The starting design is a 90-residue helical minibinder directed at the protein component of bacterial ribonuclease P. It lays its second helix across the target, with the first and third helices contributing on either side. All structures and outcomes described here are computed predictions, and none has been tested experimentally.

Target sequence: MLPKRYKLTKRDGIKSILEEGEMIKTRYFVAKSIPDESGQSRFSILISAKISKKATIRNRLRRQIFEIIRLNIEEILKRGPRKTVILPRTSALSLTYQEIQKELLKTL

Starting binder sequence: DEEEEEEIEEAFEEALDIMIPLYLYLAENGEISYNNPEDYDILFAFFEYEFRVRLEEKGFSEEEIEEIIEERFDLMKKQFKEMIEEMKAQ

Predicted complex (target, then binder):
């Protein structure tokens, strides 16, 4: 489980990340990020019901993404601290866990 | 019930109101294209997020919010698209 200190809160300005953030994308994921003034990287995952109307499916994907971040946090932090919003694309549902890891880390 | 539905409608309107200035800001700064499905998907995902936040602020549980989103999903898509189209026509 990813520690709460690495999660964006409702007040962390997801809107400003969407407005000003650097976009990196693959066929499967979009990530937008800005430098994090606090010195710690923080993440939020926006999974639209458009991807799947079943919350269990969306929550499983959310948990997989957070687990990948947790397991790779040292590598991710090498880019310096960033606030990142991650948006899975519909195509991500067809991926295995290992494929999610490969594709997601390209955006982080 | 009617009082609960009023709160849901209020949360929905509040979320839509947030999206208008965000869309205009992005359009004015050349960061969005109406014809780019990725830009639309990002904005819609954020609209859905804002709606969930507003519902939580009104006291709906996580389970209730999921039910509300599931039941209203087609309406959310329709009204968000209508908002975008109206703004494009200006």
């Amino acid at each position: 489980m990813l520690p709460k200190r690495y999660k964006l809160t409702k007040r962390d300005g997801i809107k400003s990340i969407l407005e000003e953030g650097e976009m990196i994308k693959t066929r499967y994921f979009v990530a937008k990020s800005i430098p994090d003034e606090s010195g710690q990287s923080r993440f939020s995952i926006l999974i639209s019901a458009k991807i799947s109307k079943k919350a269990t499916i969306r929550n499983r994907l959310r948990r997989q993404i957070f687990e990948i971040i947790r397991l790779n946090i040292e590598e991710i932090l090498k880019r310096g601290p960033r606030k990142t919003v991650i948006l899975p694309r519909t195509s991500a549902l067809s991926l295995t866990y290992q494929e999610i890891q490969k594709e997601l880390l390209k955006t982080l | 019930d009617e009082e609960e539905e009023e709160e849901i409608e209020e949360a929905f309107e509040e979320a839509l109101d947030i999206m208008i200035p965000l869309y205009l800001y992005l359009a004015e700064n050349g960061e969005i294209s109406y014809n780019n499905p990725e830009d639309y998907d990002i904005l819609f995902a954020f609209f859905e997020y804002e709606f969930r936040v507003r519902l939580e602020e009104k006291g709906f549980s996580e389970e209730e919010i999921e039910e509300i989103i599931e039941e209203r999903f087609d309406l959310m898509k329709k009204q968000f698209k209508e908002m975008i189209e109206e703004m494009k026509a200006q």

On helix 2, binder I42, F46 and Y49 cover a hydrophobic patch made of target I14, L18, V30, L46 and L87, while binder E48 hydrogen bonds to the target loop at S48 and A49. Acidic residues on helices 2 and 3 pair with target K10, K25, K50, R58 and R89. Helix 1 leans on target E19, and binder F73 on helix 3 rests against target A49, K50 and K53. Each candidate is made from the best design so far, the incumbent, and compared with it.

The first candidate carries E31Q, in a binder loop where the glutamate has no lasting contact with the target. According to the structural model, E31Q increases binding, and this candidate becomes the incumbent. Q31 lies against target M23, hydrogen bonds to target K32 and makes a backbone hydrogen bond with target K25. Contacts shift elsewhere too, with binder F44 reaching target K50 and binder F46 trading target I14 for L87. An uncharged amide can both donate and accept hydrogen bonds, which probably helps the loop settle against the target's strands.

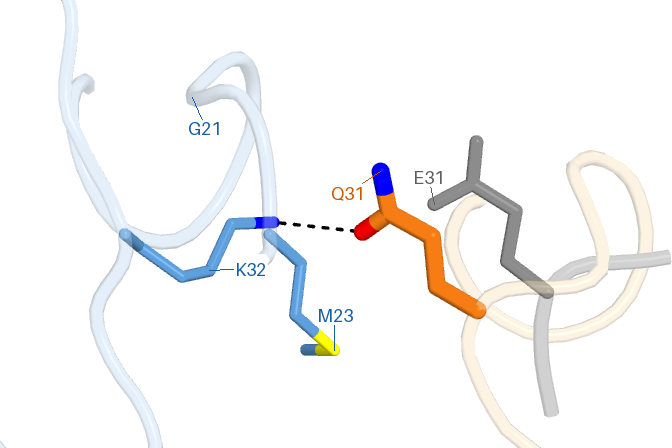
E31Q is shown with target G21, M23 and K32 in blue, the old side chain in gray and the new one in orange, with the old binder laid onto the new pose. Here and below, any dashes link polar atoms that lie close in one sampled model; some don't hold up in repeat predictions, and the text doesn't count them.

Y25K replaces a helix 1 tyrosine that rests on target E19. The predicted binding outlook is positive, and the mutation is kept. Binder K25 still lies along target E19 and adds a salt bridge to target E20. The lysine's methylene groups seem to stand in for the ring, while its charge suits this acidic stretch of target helix.

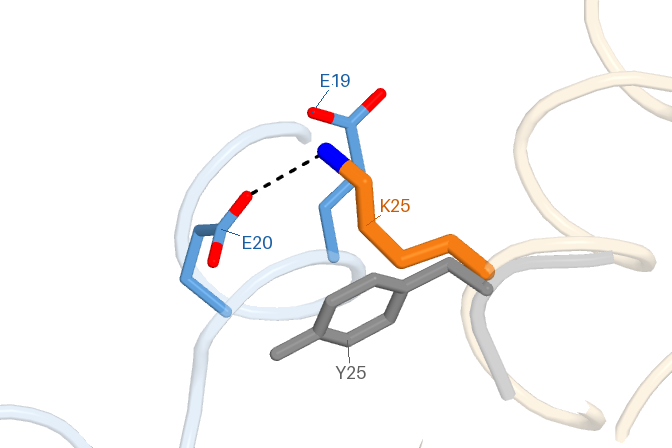
Binder mutation Y25K is shown with target E19 and E20.

E6K reverses a charge early in helix 1, where the glutamate does not engage the target. The mutation makes computed binding no different, and the incumbent stays. The lysine finds no partner either, so the position is probably too remote for its charge to matter.

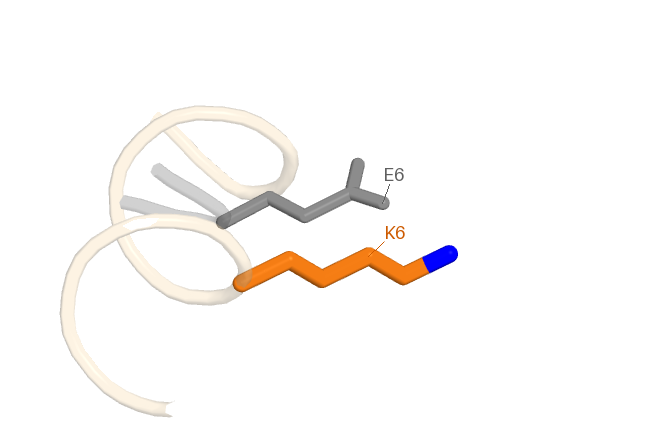
Binder mutation E6K is shown, with no target residue near enough to draw.

R52K changes a helix 2 arginine that sits close to another positive charge, target R58. This variant's predicted binding is on par with that of the incumbent, and it is not adopted. K52 avoids the close approach to R58 but only grazes target I47. Among other shifts, binder E38 gains a salt bridge to target R89 and binder E48 loses its packing against target A49. Either the repulsion costs little, or the changes offset one another.

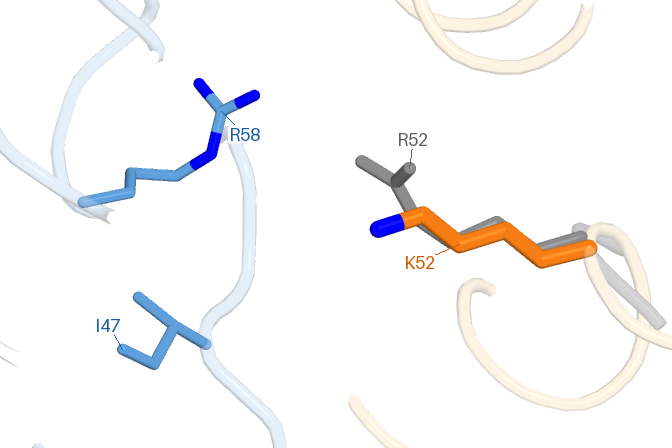
Binder mutation R52K is shown with target I47 and R58.

D41W/F73I alters two helices at once. Binder D41 forms a salt bridge with target R89, and binder F73 covers target A49, K50 and K53. As far as modelled binding goes, the pair is detrimental, and it is dropped. W41 nestles against target I51, P88 and R89 but cannot form the salt bridge, and the smaller I73 reaches only K53. Binder E38 also exchanges its backbone hydrogen bond to R89 for a salt bridge. The loss of the aspartate's charge or of the aromatic cover could be responsible, but the two mutations are not tested apart.

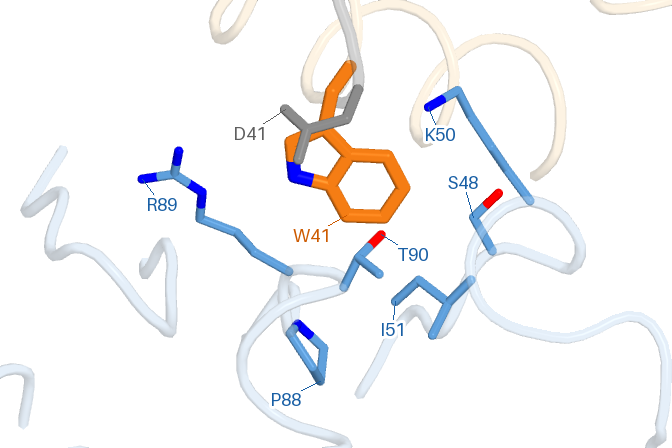
Binder mutation D41W is shown with target S48, K50, I51, P88, R89 and T90.

N29K sits on helix 1, where the asparagine has no regular partner on the target. In the predictions, N29K appears to boost binding, and it is carried forward. K29 hydrogen bonds to the backbone of target E19, and binder K25 gains a salt bridge with the same glutamate. The new lysine also comes near the positive charge of target K32, but the added bonds apparently outweigh any repulsion.

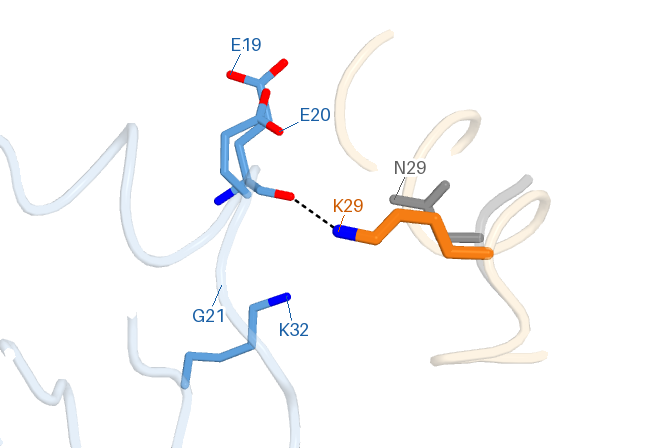
Binder mutation N29K is shown with target E19, E20, G21 and K32.

D41E lengthens the helix 2 acid that pairs with target R89. The model indicates that D41E leaves binding unaffected, so the aspartate stays. E41 keeps the salt bridge, lies along R89 and hydrogen bonds to both the side chain and backbone of target T90. These additions bring no evident gain, perhaps because exposed hydrogen bonds compete with water and a longer side chain costs more to hold still.

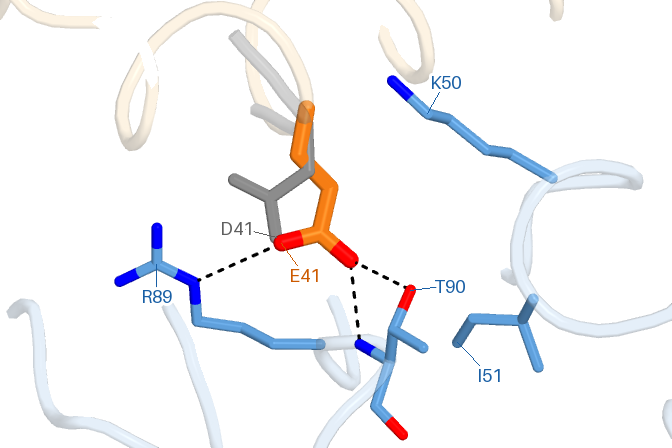
Binder mutation D41E is shown with target K50, I51, R89 and T90.

L22M/K77E combines a change on helix 1, where L22 touches target E19, with one on helix 3, where K77 has no persistent contact. Together they make predicted binding stronger, and both enter the incumbent. M22 reaches target L18 as well as E19, and E77 forms a salt bridge with target K50. Binder D74 now pairs with target K53, binder Y40 meets target K50, and binder E50 meets target K15. Wider hydrophobic contact and a better charge match to the lysine-rich target loop are both plausible causes, and neither mutation can be credited alone.

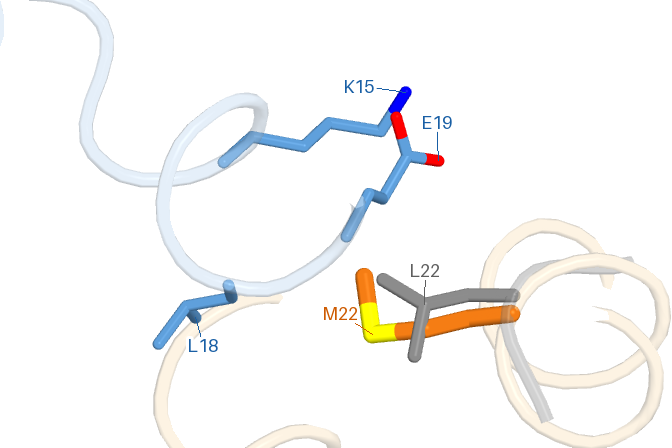
Binder mutation L22M is shown with target K15, L18 and E19.

E48H replaces the helix 2 glutamate that fits against target S48 and A49, hydrogen bonding to the serine and to the alanine's backbone. This variant's computed binding is weaker than that of the incumbent, and it is set aside. H48 still touches S48 but makes neither hydrogen bond and loses A49. The ring probably cannot reproduce the way the carboxylate accepts hydrogen bonds from this loop.

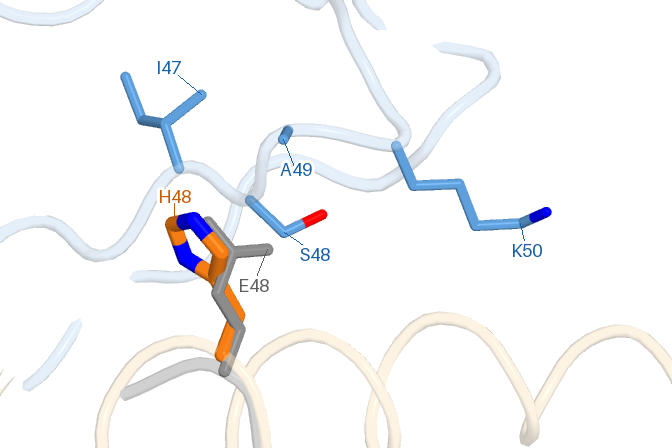
Binder mutation E48H is shown with target I47, S48, A49 and K50.

I18D puts an acid in place of a helix 1 isoleucine that leans on target K15. For predicted binding, I18D is neutral, and the isoleucine is retained. D18 makes a salt bridge with K15, while binder R54 now lies near that same positive charge. An exposed ion pair in these surroundings may be worth about as much as the packing it replaces.

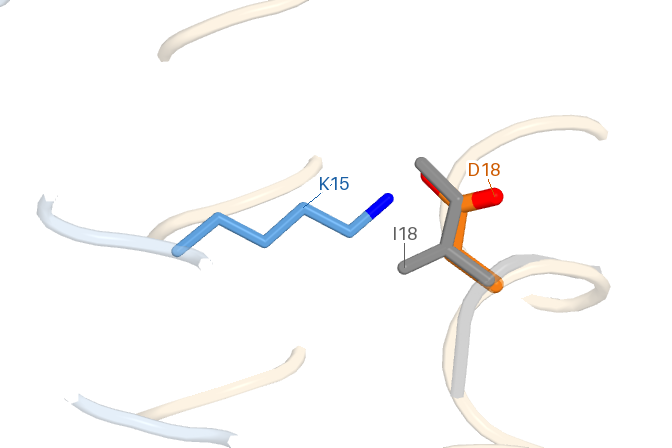
Binder mutation I18D is shown with target K15.

M22D places an acid one turn further along helix 1, where the methionine spans target L18 and E19. In the calculations, M22D appears to compromise binding, and the incumbent stands. D22 and binder E50 both form salt bridges with target K15, but D22 loses L18 and brings its negative charge next to E19. The new ion pairs probably fail to repay the repulsion and the lost hydrophobic contact.

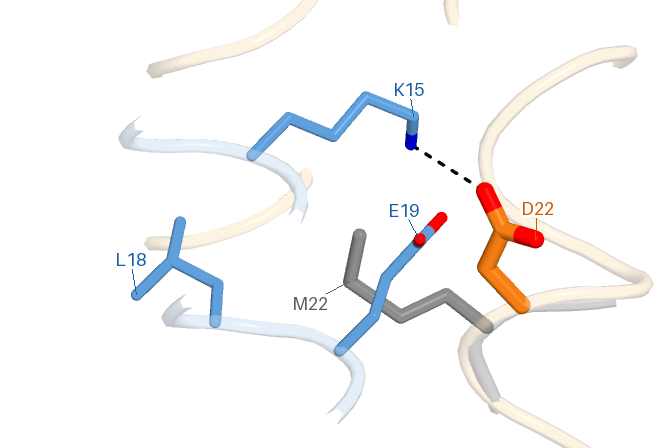
Binder mutation M22D is shown with target K15, L18 and E19.

Q31L changes the loop glutamine, which in the incumbent touches target M23, hydrogen bonds to target K32 and the backbone of target G21, and has a backbone hydrogen bond with target K25. According to the structural model, Q31L decreases binding, so the glutamine stays. Leucine preserves the M23 contact and the backbone bond with K25, but the bonds to G21 and K32 disappear. Binder K29 also loses its hold on the backbone of target E19 and E20. This suggests that the amide both binds the target and helps position the neighboring part of helix 1.

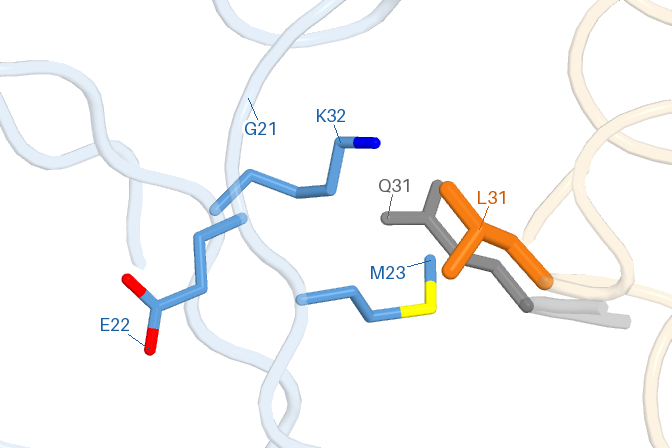
Binder mutation Q31L is shown with target G21, E22, M23 and K32.

E48D/E50R changes two helix 2 glutamates: E48, which bonds to target S48 and A49, and E50, which lies against target K15. The modelled binding outlook is negative, and neither mutation is kept. D48 still touches S48 and bonds to the A49 backbone, but loses the hydrogen bond to S48 and the packing against A49. R50 stays against K15, now with a like charge. Either change could contribute, although the missing serine bond echoes E48H and suggests that glutamate's reach matters.

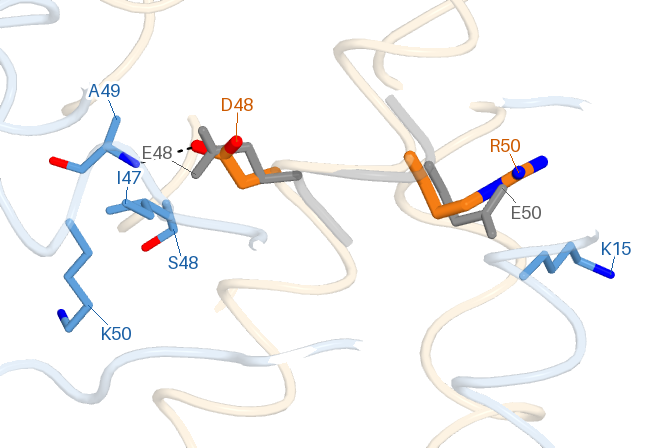
Binder mutations E48D/E50R are shown with target K15, I47, S48, A49 and K50.

A45T/E62D enlarges a helix 2 alanine that touches target L87 and shortens a helix 3 glutamate with no stable target contact. The pair makes expected binding no different and is not carried forward. T45 touches target L46 and S48 as well as L87, while D62 remains unengaged. Binder Y40 loses target K50 and binder I42 loses target R89, which may cancel whatever the threonine adds.

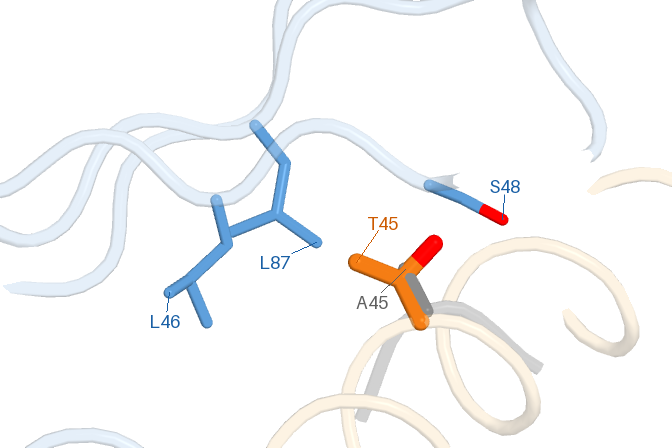
Binder mutation A45T is shown with target L46, S48 and L87.

M22F puts an aromatic ring where the binder's methionine meets target L18 and E19. The variant's predicted binding is level with the incumbent's, and the methionine remains. F22 touches the same two residues. Elsewhere, binder L26 and F46 gain contacts while binder Y40 and I42 lose some. Taken with M22D, this suggests that a nonpolar side chain reaching L18 matters more than its exact shape.

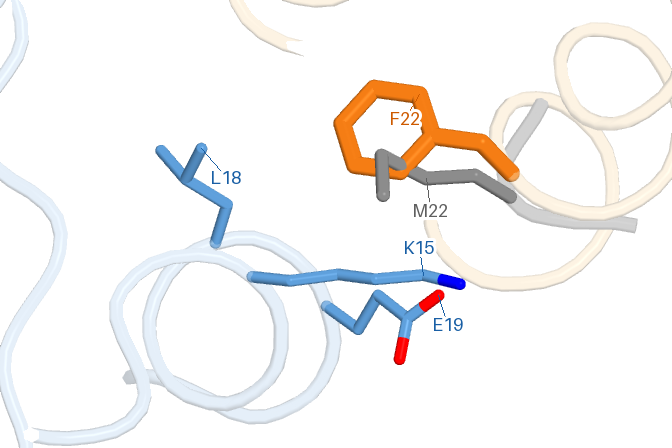
Binder mutation M22F is shown with target K15, L18 and E19.

E7L replaces an early helix 1 glutamate that stays clear of the target. As far as computed binding goes, E7L is neutral, and the incumbent is unchanged. The leucine makes no lasting contact either, so this position, like its neighbor, seems to lie outside the interface.

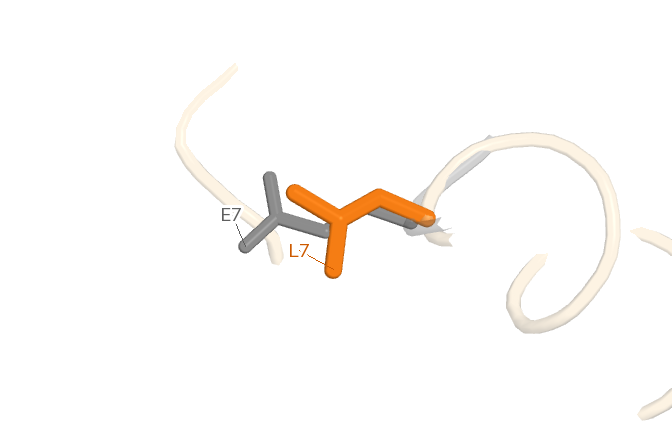
Binder mutation E7L is shown, with no target residue within drawing range.

D41E is now made in the incumbent that includes L22M/K77E, where binder D41 touches target K50 and pairs with target R89. In the predictions it appears to be neutral, and it is not adopted. E41 again keeps the salt bridge and hydrogen bonds to target T90, but it gives up K50, and binder I42 loses contact with R89. The agreement between the two backgrounds suggests that either acid serves here.

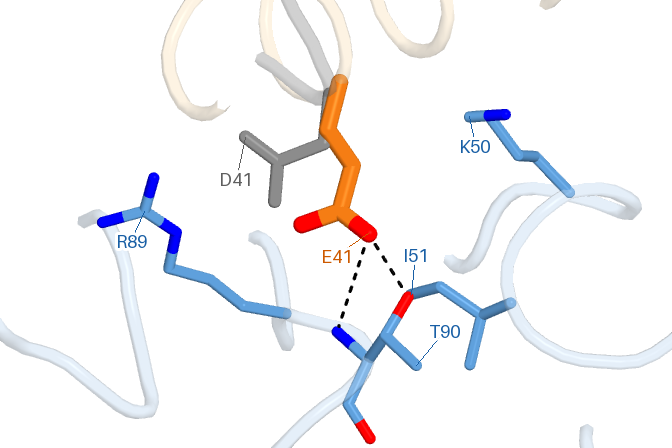
Binder mutation D41E is shown beside target K50, I51, R89 and T90.

E38G removes the side chain of a helix 2 residue whose contact in the incumbent is a backbone hydrogen bond with target R89. According to the model, E38G leaves binding unaffected, and the glutamate stays. Glycine makes the same backbone bond, which probably explains why the side chain is dispensable. Binder Y40 and I42 lose their contacts with target K50 and R89, respectively, at no apparent cost.

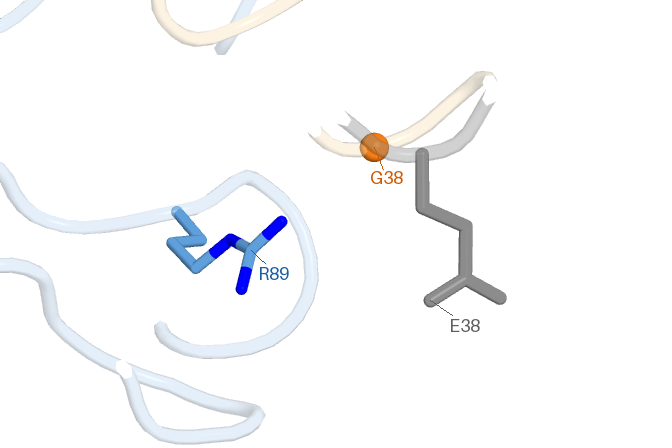
Binder mutation E38G is shown with target R89.

The best design overall is the incumbent carrying L22M/Y25K/N29K/E31Q/K77E. It is predicted to bind far better than the starting design, and its interface is modelled with confidence.

Final binder sequence: DEEEEEEIEEAFEEALDIMIPMYLKLAEKGQISYNNPEDYDILFAFFEYEFRVRLEEKGFSEEEIEEIIEERFDLMEKQFKEMIEEMKAQ

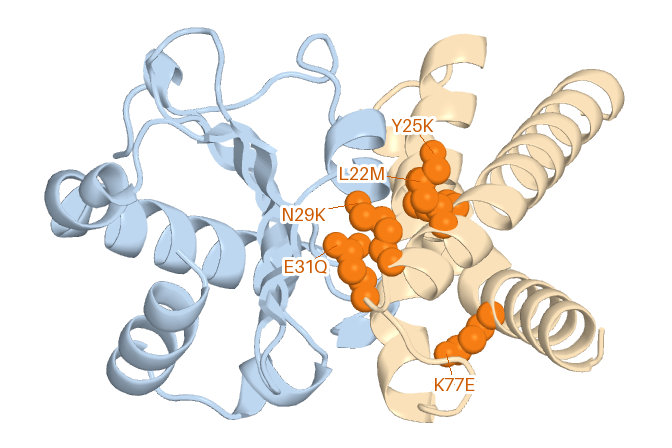
The whole final complex is shown with the target in pale blue, the binder in pale orange and the side chains that differ from the start as orange spheres.

Against this target, the predictions favor a hydrophobic center surrounded by polar groups matched to the local surface. Binder I42, A45, F46 and Y49 form that center over target I14, L18, V30, L46 and L87. Their role is inferred from the structure, since only position 45 is varied, and threonine appears tolerable there.

Around target E19 and E20, the predictions favor lysines at binder positions 25 and 29. They also favor glutamine over glutamate or leucine at binder position 31, where it bonds to target G21 and K32. Binder position 22 suits a large nonpolar residue, methionine or phenylalanine, that reaches target L18.

Toward the target's basic loops, the favored binder is mostly acidic. It keeps E48 for hydrogen bonds to target S48 and A49, and either aspartate or glutamate at position 41 for target R89. Binder F73, D74 and E77 engage target K50 and K53, although positions 73 and 77 are tested only in paired mutations and 74 is never varied.

The predictions argue against an aspartate at binder position 22, beside target E19, and against giving up the side-chain hydrogen bonds of binder Q31 or E48. They also disfavor replacing binder D41 and F73 together with tryptophan and isoleucine. The mutations at remote binder positions 6 and 7 bring no predicted gain, and a new salt bridge or hydrogen bond, as at positions 18 and 41, does not by itself ensure one.